# Substitutions in a nanobody directed at an ImmA/IrrE family metallo-endopeptidase

A surface that mixes exposed hydrophobic side chains with acidic and basic ones poses a chemical problem: a binder must cover the nonpolar parts without stripping water from charges it cannot pair. The site examined here was of this kind, on an ImmA/IrrE family metallo-endopeptidase from unclassified Candidatus Eisenbacteria. The binder was a nanobody of 122 residues. All structures and effects described here are predictions from a structural model, plausible but not verified by measurement.

Target sequence, possibly one domain of the protein: MDHARREPTGRGGRRSGTRRQATRLEQLAMDLGPLKPRWRFSRLVLRSPHAPRIRERLEYVRGFFPEIDGLTIAVGLAKKRGVLGWGSLDPEAPGVWVRPRRIDSFTVAHEFTHLLQARRLVPGGERACDLWALARSPLLVDRPPCYLRLPAELSRLDRLDARQATLLHAAARAAIAARHRGERRYLLRFERELAGAWERSLESRGARVSSPRRAVAGGRRDRWSA

Starting nanobody sequence: QVQLQESGGGLVQPGGSLRLSCAASGFTFSDIPLYWVRQAPGEGREWVSVISNFGNLKYYADSVKGRFTIARDNVKNTLYLLMDSLKSDDTAVYYCAARVLNMARRRFSTHWGQGTQVTVSS

Structure prediction before any mutation:
Amino acid sequence: MDHARREPTGRGGRRSGTRRQATRLEQLAMDLGPLKPRWRFSRLVLRSPHAPRIRERLEYVRGFFPEIDGLTIAVGLAKKRGVLGWGSLDPEAPGVWVRPRRIDSFTVAHEFTHLLQARRLVPGGERACDLWALARSPLLVDRPPCYLRLPAELSRLDRLDARQATLLHAAARAAIAARHRGERRYLLRFERELAGAWERSLESRGARVSSPRRAVAGGRRDRWSA
Amino acid sequence: QVQLQESGGGLVQPGGSLRLSCAASGFTFSDIPLYWVRQAPGEGREWVSVISNFGNLKYYADSVKGRFTIARDNVKNTLYLLMDSLKSDDTAVYYCAARVLNMARRRFSTHWGQGTQVTVSS
Repeated sequence: MDHARREPTGRGGRRSGTRRQATRLEQLAMDLGPLKPRWRFSRLVLRSPHAPRIRERLEYVRGFFPEIDGLTIAVGLAKKRGVLGWGSLDPEAPGVWVRPRRIDSFTVAHEFTHLLQARRLVPGGERACDLWALARSPLLVDRPPCYLRLPAELSRLDRLDARQATLLHAAARAAIAARHRGERRYLLRFERELAGAWERSLESRGARVSSPRRAVAGGRRDRWSA
Repeated sequence: QVQLQESGGGLVQPGGSLRLSCAASGFTFSDIPLYWVRQAPGEGREWVSVISNFGNLKYYADSVKGRFTIARDNVKNTLYLLMDSLKSDDTAVYYCAARVLNMARRRFSTHWGQGTQVTVSS
């Protein structure tokens, strides 16, 4: 819900670094470390006993998002009830806010995807944000997305296992590929692909669980502010 | 072992075009984003472009938008950078790069090639 305010990003005084002659080896074997985003932690984050875990999770998920390299990203806490996190949609003021006690990889990926939406690299809206976050990597899909319709058994899970994560990821890739070919109802394509893959997964395990259920819409939902 | 080898650099006049290639081996090419970084003499590293593991998400630094095109061929394990409308400011060593995840350690390591020189001069 809360959008980060835009701030001037000018660095105090221009400084050109003194050029040093690099050795040939140094020029050829450079590390991409300087391309990491710079985190600007709020005081609330720095005081939190969860700060080391927040940093670890941001660094892990960032590895999947080279598009945010070189940004200075504000990091705050999402303390408002009903909000799992939010990401700035202002390209001049990138920022993400996470809950202090539970930092799912998918939550961070969703908020980083908002930073891409701010730069118009991903279609707008929360459903597209979930879809593009799912498509990033199955390793990031540790919880069900909040804005997409899923089979009921999946939507109720607190955590996803690797097989479930792969199913969501593959369905998201199929939907994005369909959109690339001009399919307008690509979110419906995601729902159908996932439902079919979920059904086949249950049958291959030899379990006859219930028939596929449509994802339940409405009721209380977790919010992902833009 | 992860290996990245760039080729296709050279001397070109302003307004000219080049195609860079990066041959990759020693990792699952289709599972990771790949990107180009450049470094001009006496300058820091500047990322140029990144392409998602699907090839459907492509991003460019502002300095090259509209002039450069990134592409990947997951069958040939090759990354490309098509450079059009080259300017003297594009003179640099160009490196391809990959962030490779070590699954057991949940850690990325960055790998890149030896680079290929692009010189834009009249």

Residues were numbered sequentially along each chain, not by an antibody scheme. Substitutions were always in the binder, within its three binding loops (CDR1 to CDR3). Each variant was made from and compared with the working design, the best one up to that point.

## Arg106Tyr

Arg106, in CDR3, lay against target Tyr60 and near the like charge of target Arg57. The model suggested that tyrosine here left affinity lower than before. The variant could not be placed reliably on the target, so no contacts explained why removing an apparent repulsion failed to help. Arginine was retained.

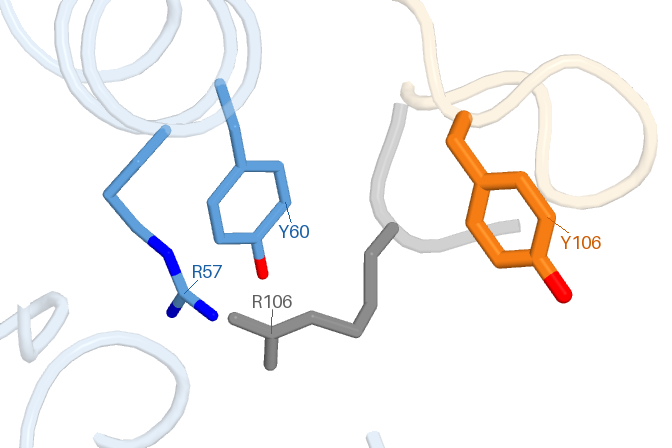
Arg106Tyr beside target Arg57 and Tyr60, with the old side chain in gray, the new one in orange and target residues in blue. Each close-up shows one of several predicted models, with close polar atoms joined by dashes; the text follows the consensus of the predictions, so the two can differ.

## Ile32Ser

Ile32, in CDR1, made no persistent contact with the target. After Ile32Ser, the binder was predicted to bind tighter, and this variant became the working design. Serine made no persistent contact either, so the benefit was presumably indirect, perhaps through the shape of the loop.

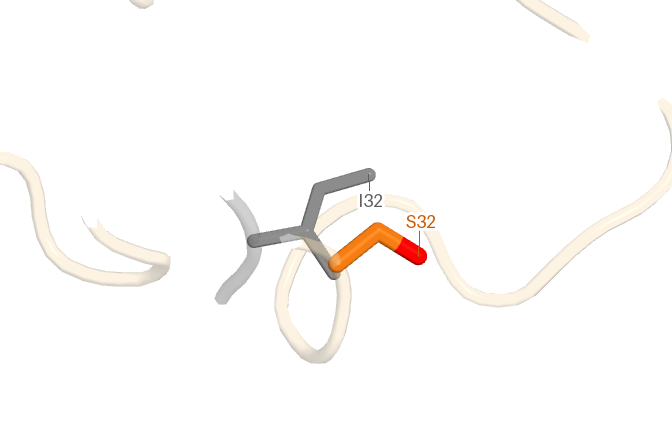
Ile32Ser, with no target residue near enough to be drawn.

## Phe54Asp

Phe54, in CDR2, rested on target His169 and Arg173. For Phe54Asp, the computed binding verdict was unfavorable, and phenylalanine stayed. The binder shifted, and aspartate only grazed target Ala135 and Arg173. It formed no salt bridge with the arginine, which probably left the loss of nonpolar packing uncompensated.

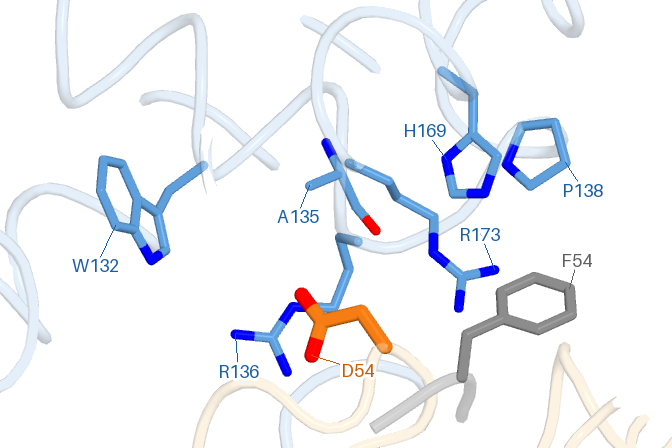
Phe54Asp with target Ala135, Pro138, His169 and Arg173.

## Leu101Phe

Leu101, in CDR3, touched target Tyr60. Introducing Leu101Phe gave looser predicted binding, and the variant was set aside. Phenylalanine still met Tyr60, but the binder moved, suggesting that the larger ring forced an adjustment without finding a new partner.

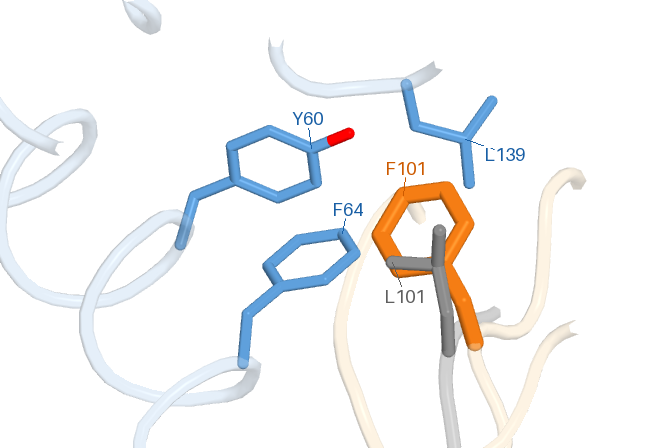
Leu101Phe with target Tyr60, Phe64 and Leu139.

## Tyr59Trp and Arg99Gln

Tyr59, in CDR2, contacted target Glu67, Leu121 and Val122. Arg99, in CDR3, lay on target Pro66 and formed a salt bridge with target Asp69. The model suggested that the two substitutions lowered affinity, and neither was kept.

In a shifted pose, Trp59 retained only Leu121 and Gln99 merely brushed target Gly63 and Asp69, while binder Thr110 reached target Pro34. The lost salt bridge was a plausible cause, but could not be separated from the added bulk at position 59.

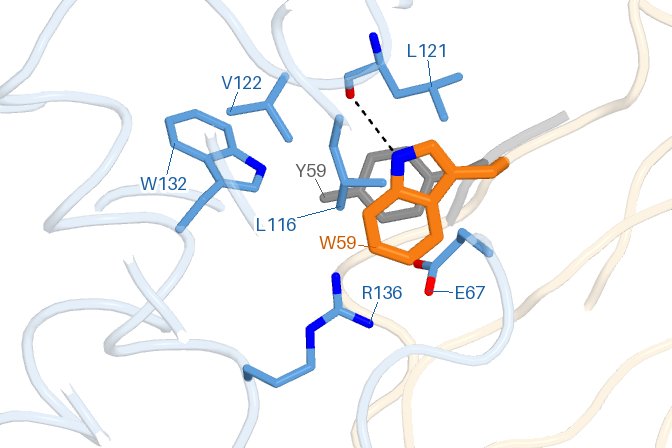
Tyr59Trp with target Glu67, Leu121 and Val122.

## Leu57Ser and Phe108His

Leu57, in CDR2, sat among target Trp132, Ala135, Arg136 and Ile176, while Phe108, in CDR3, covered target Tyr60, Gly63 and Phe64. After both substitutions, the binder was predicted to bind far more loosely, and the pair was rejected. No dependable pose emerged. The more polar histidine may have suited the aromatic patch poorly, although this variant isolated neither change.

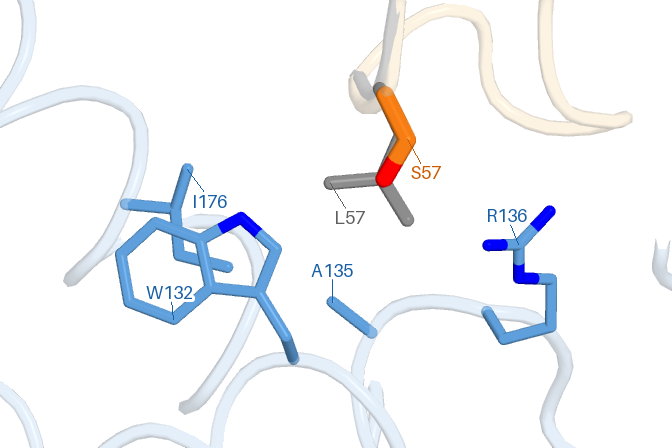
Leu57Ser, with the variant overlaid on the earlier design's pose, near target Trp132, Ala135, Arg136 and Ile176.

## Leu57Ser and Tyr59Phe

Leu57 again started against the target patch around Trp132, and Tyr59 against target Glu67, Leu121 and Val122. For this pair, the computed binding verdict was favorable, and both substitutions entered the working design.

The binder repositioned, with Ser57 hydrogen-bonding to Glu67 and Phe59 contacting target Leu25, Glu67 and Leu121. A small hydroxyl donor plausibly suited the carboxylate, though either substitution could have supplied the gain. That serine was acceptable here also cast suspicion on Phe108His in the preceding variant.

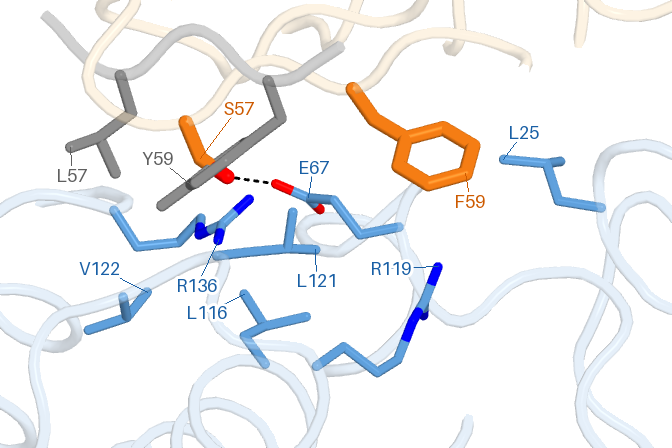
Tyr59Phe and Leu57Ser with target Leu25, Glu67, Leu121 and Arg136.

## Pro33Lys and Arg106Ser

Pro33, in CDR1, nestled against target Phe64 and Pro66, and Arg106 lay on target Tyr60 near target Arg57. Introducing both substitutions gave much looser predicted binding, so neither was carried forward. The model found no reliable placement. A long, charged lysine may have fitted the proline's nonpolar site badly, and serine may have been too short to reach Tyr60.

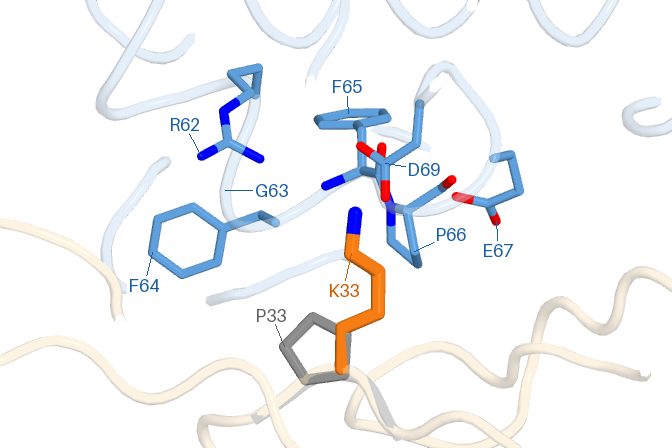
Pro33Lys, with the variant overlaid on the earlier design's pose, near target Phe64, Pro66 and Glu67.

## Pro33His

Pro33, the partner of target Phe64 and Pro66, was next replaced alone. The model suggested that histidine left affinity far lower than before, and proline was retained. His33 kept Phe64 but lost Pro66, the pose changed, and binder Ser57 lost its hydrogen bond to target Glu67. The compact, rigid proline probably helped seat both CDR1 and neighboring CDR2.

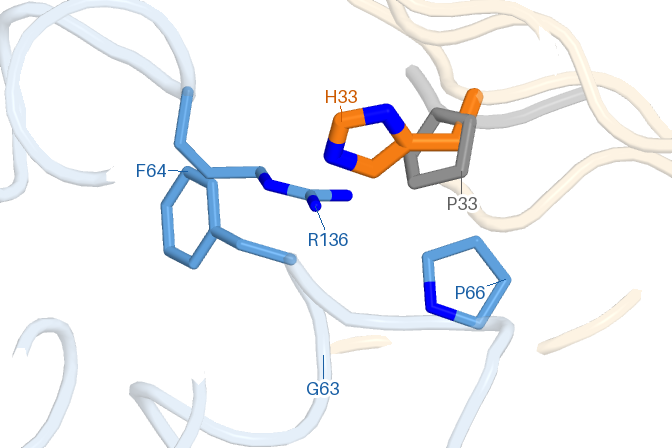
Pro33His with target Gly63, Phe64, Pro66 and Arg136.

## Ser57Asp and Met103Phe

Ser57 hydrogen-bonded to target Glu67, and Met103, in CDR3, touched target Leu139. After these substitutions, the binder was expected to bind far more loosely, and both were dropped. The binder shifted, with Phe103 still on Leu139 but Asp57 close to the negative charge of Glu67. Trading a hydrogen bond for repulsion seemed the likelier cause, although a cost from phenylalanine was not excluded.

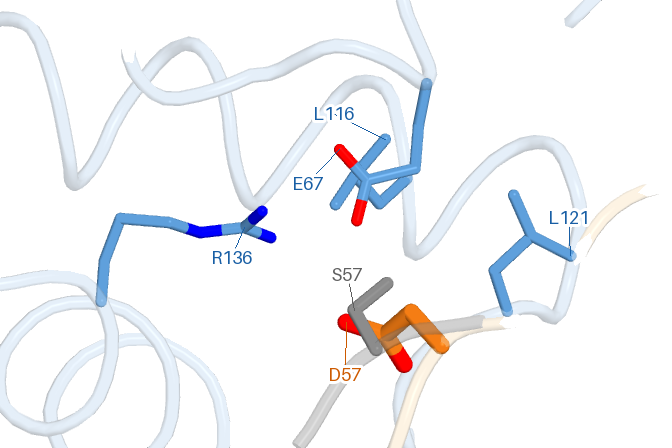
Ser57Asp with target Glu67, Leu116, Leu121 and Arg136.

## Arg99His

In the working design, Arg99 formed a salt bridge with target Asp69 and a hydrogen bond to the backbone of target Gly63, while lying near positively charged target Arg62. For Arg99His, the computed binding verdict was unfavorable, and arginine stayed.

Histidine preserved the backbone bond but not the salt bridge, and binder framework residue Trp112 gained a hydrogen bond to the backbone of target Leu32. Pairing with Asp69 apparently outweighed any repulsion from Arg62.

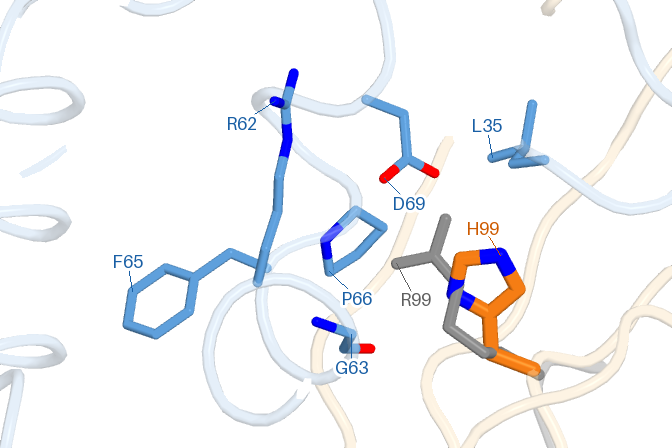
Arg99His with target Arg62, Gly63 and Asp69.

## Pro33Asn and Arg99Glu

Pro33 rested on target Phe64 and Pro66, and Arg99 engaged target Gly63 and Asp69. Introducing this pair gave much looser predicted binding, leaving the working design unchanged.

In an altered pose, Asn33 hydrogen-bonded to the Gly63 backbone and touched Pro66, while Glu99 formed a salt bridge with target Arg62. These new polar interactions apparently could not make up for the lost contacts with Phe64 and Asp69.

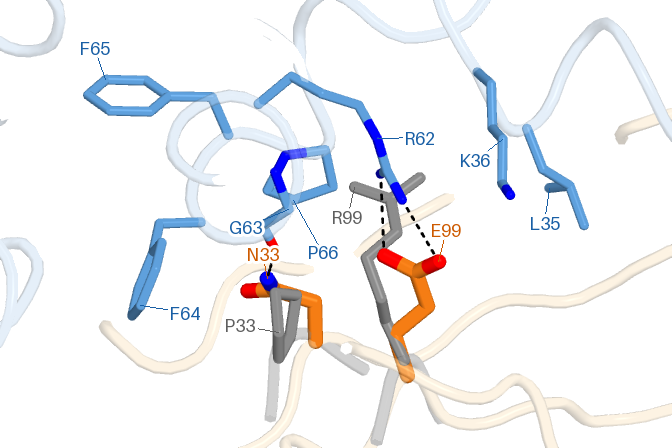
Arg99Glu and Pro33Asn with target Arg62, Gly63, Phe64 and Pro66.

## Phe54Leu

Phe54 now contacted target Pro138, His169 and Arg173. The model suggested that leucine left affinity about where it was, and the substitution was not adopted. The binder moved, and Leu54 touched only Arg173. Taken with Phe54Asp, this implied that nonpolar character mattered more here than an aromatic ring.

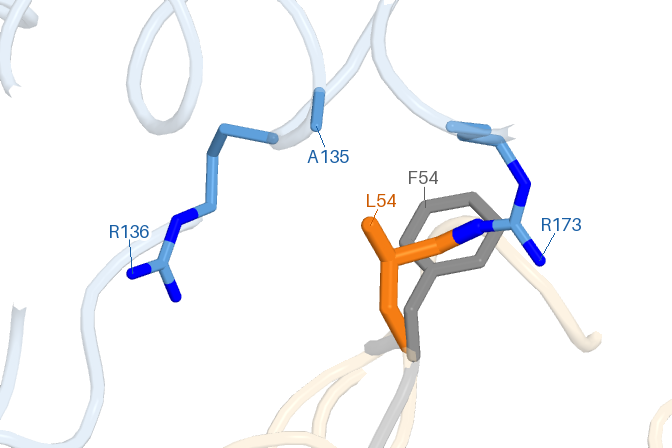
Phe54Leu, with the old binder overlaid on the new pose, near target Ala135, Arg136 and Arg173.

## Phe59Asn

Phe59 lay against target Leu25, Glu67 and Leu121. After Phe59Asn, the binder was predicted to bind far tighter, and this variant became the working design. Asn59 touched only Leu121, while binder Val50 gained contact with Glu67. A smaller, polar side chain may have eased crowding around that carboxylate, but the contacts alone did not explain so large a gain.

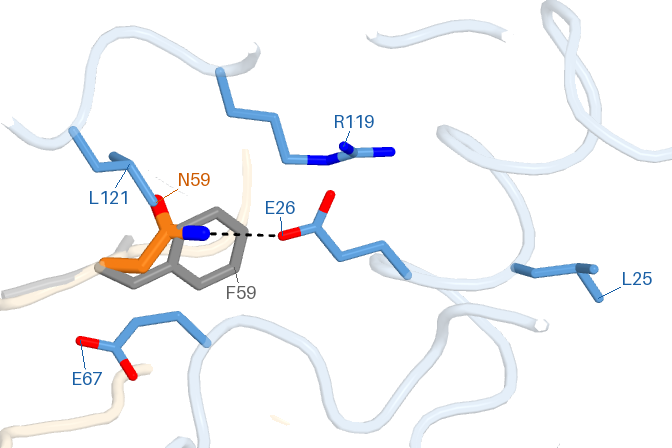
Phe59Asn with target Leu25, Glu67 and Leu121.

## Asn56Asp

Asn56, in CDR2, hydrogen-bonded through its backbone to target Trp132 and leaned on target Ile176. For Asn56Asp, the computed binding verdict was unfavorable, and asparagine was kept.

Asp56 lost both contacts and only skimmed target Arg173. As the pose shifted, binder Val50 and Asn59 left target Glu67 and Leu121, respectively, and binder Ser52 moved from target Arg136 to Pro66. Binder Asn53 gained a hydrogen bond to the Arg136 backbone, and binder Ser57 settled against Glu67. A charge was probably hard to accommodate beside the nonpolar Trp132 and Ile176.

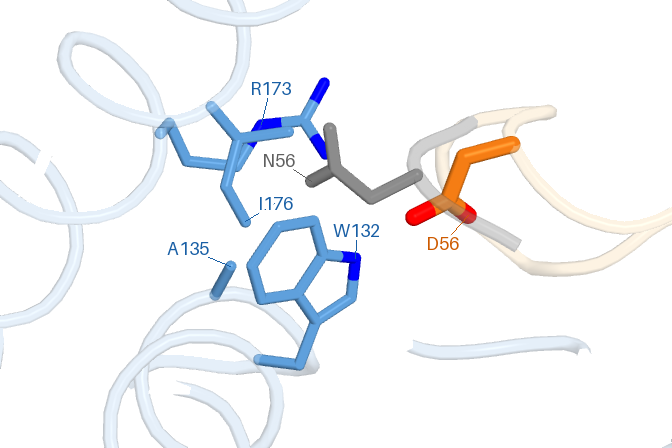
Asn56Asp with target Trp132, Ala135, Arg173 and Ile176.

## Ile32Ser, Leu57Ser and Tyr59Asn combined

The best design overall differed from the start by Ile32Ser, Leu57Ser and Tyr59Asn. It was predicted to bind far more tightly than the starting nanobody, and its interface was modelled with confidence.

Final nanobody sequence: QVQLQESGGGLVQPGGSLRLSCAASGFTFSDSPLYWVRQAPGEGREWVSVISNFGNSKNYADSVKGRFTIARDNVKNTLYLLMDSLKSDDTAVYYCAARVLNMARRRFSTHWGQGTQVTVSS

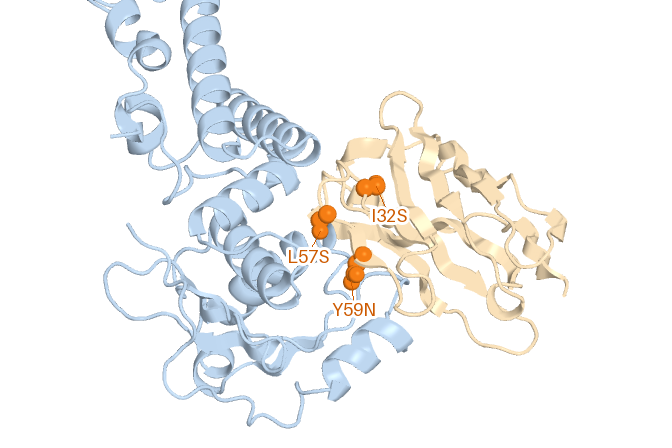
The whole final complex, with the target in pale blue, the binder in pale orange and side chains that differ from the start as orange spheres.

The interface centered on the target segment from Tyr60 to Asp69. There the predictions favored a compact proline at binder position 33, against target Phe64 and Pro66, and a long, positive arginine at 99, reaching target Asp69. Near target Tyr60, they preferred binder Leu101 and Arg106 to the aromatic replacements tried. They probably also favored a nonpolar ring at 108, though it was never changed alone. Binder Tyr35 and Val50 contacted this segment but were not varied.

In CDR2, the predictions favored a nonpolar side chain at 54, neutral asparagine at 56, and small, uncharged polar residues at 57 and 59 near target Glu67, with the evidence for Ser57 coming only from paired substitutions. Away from direct contact, they preferred serine to isoleucine at 32. They argued against acidic residues at 54, 56 and probably 57, against replacing Pro33, and against giving up Arg99 or Arg106 merely because a like charge lay nearby.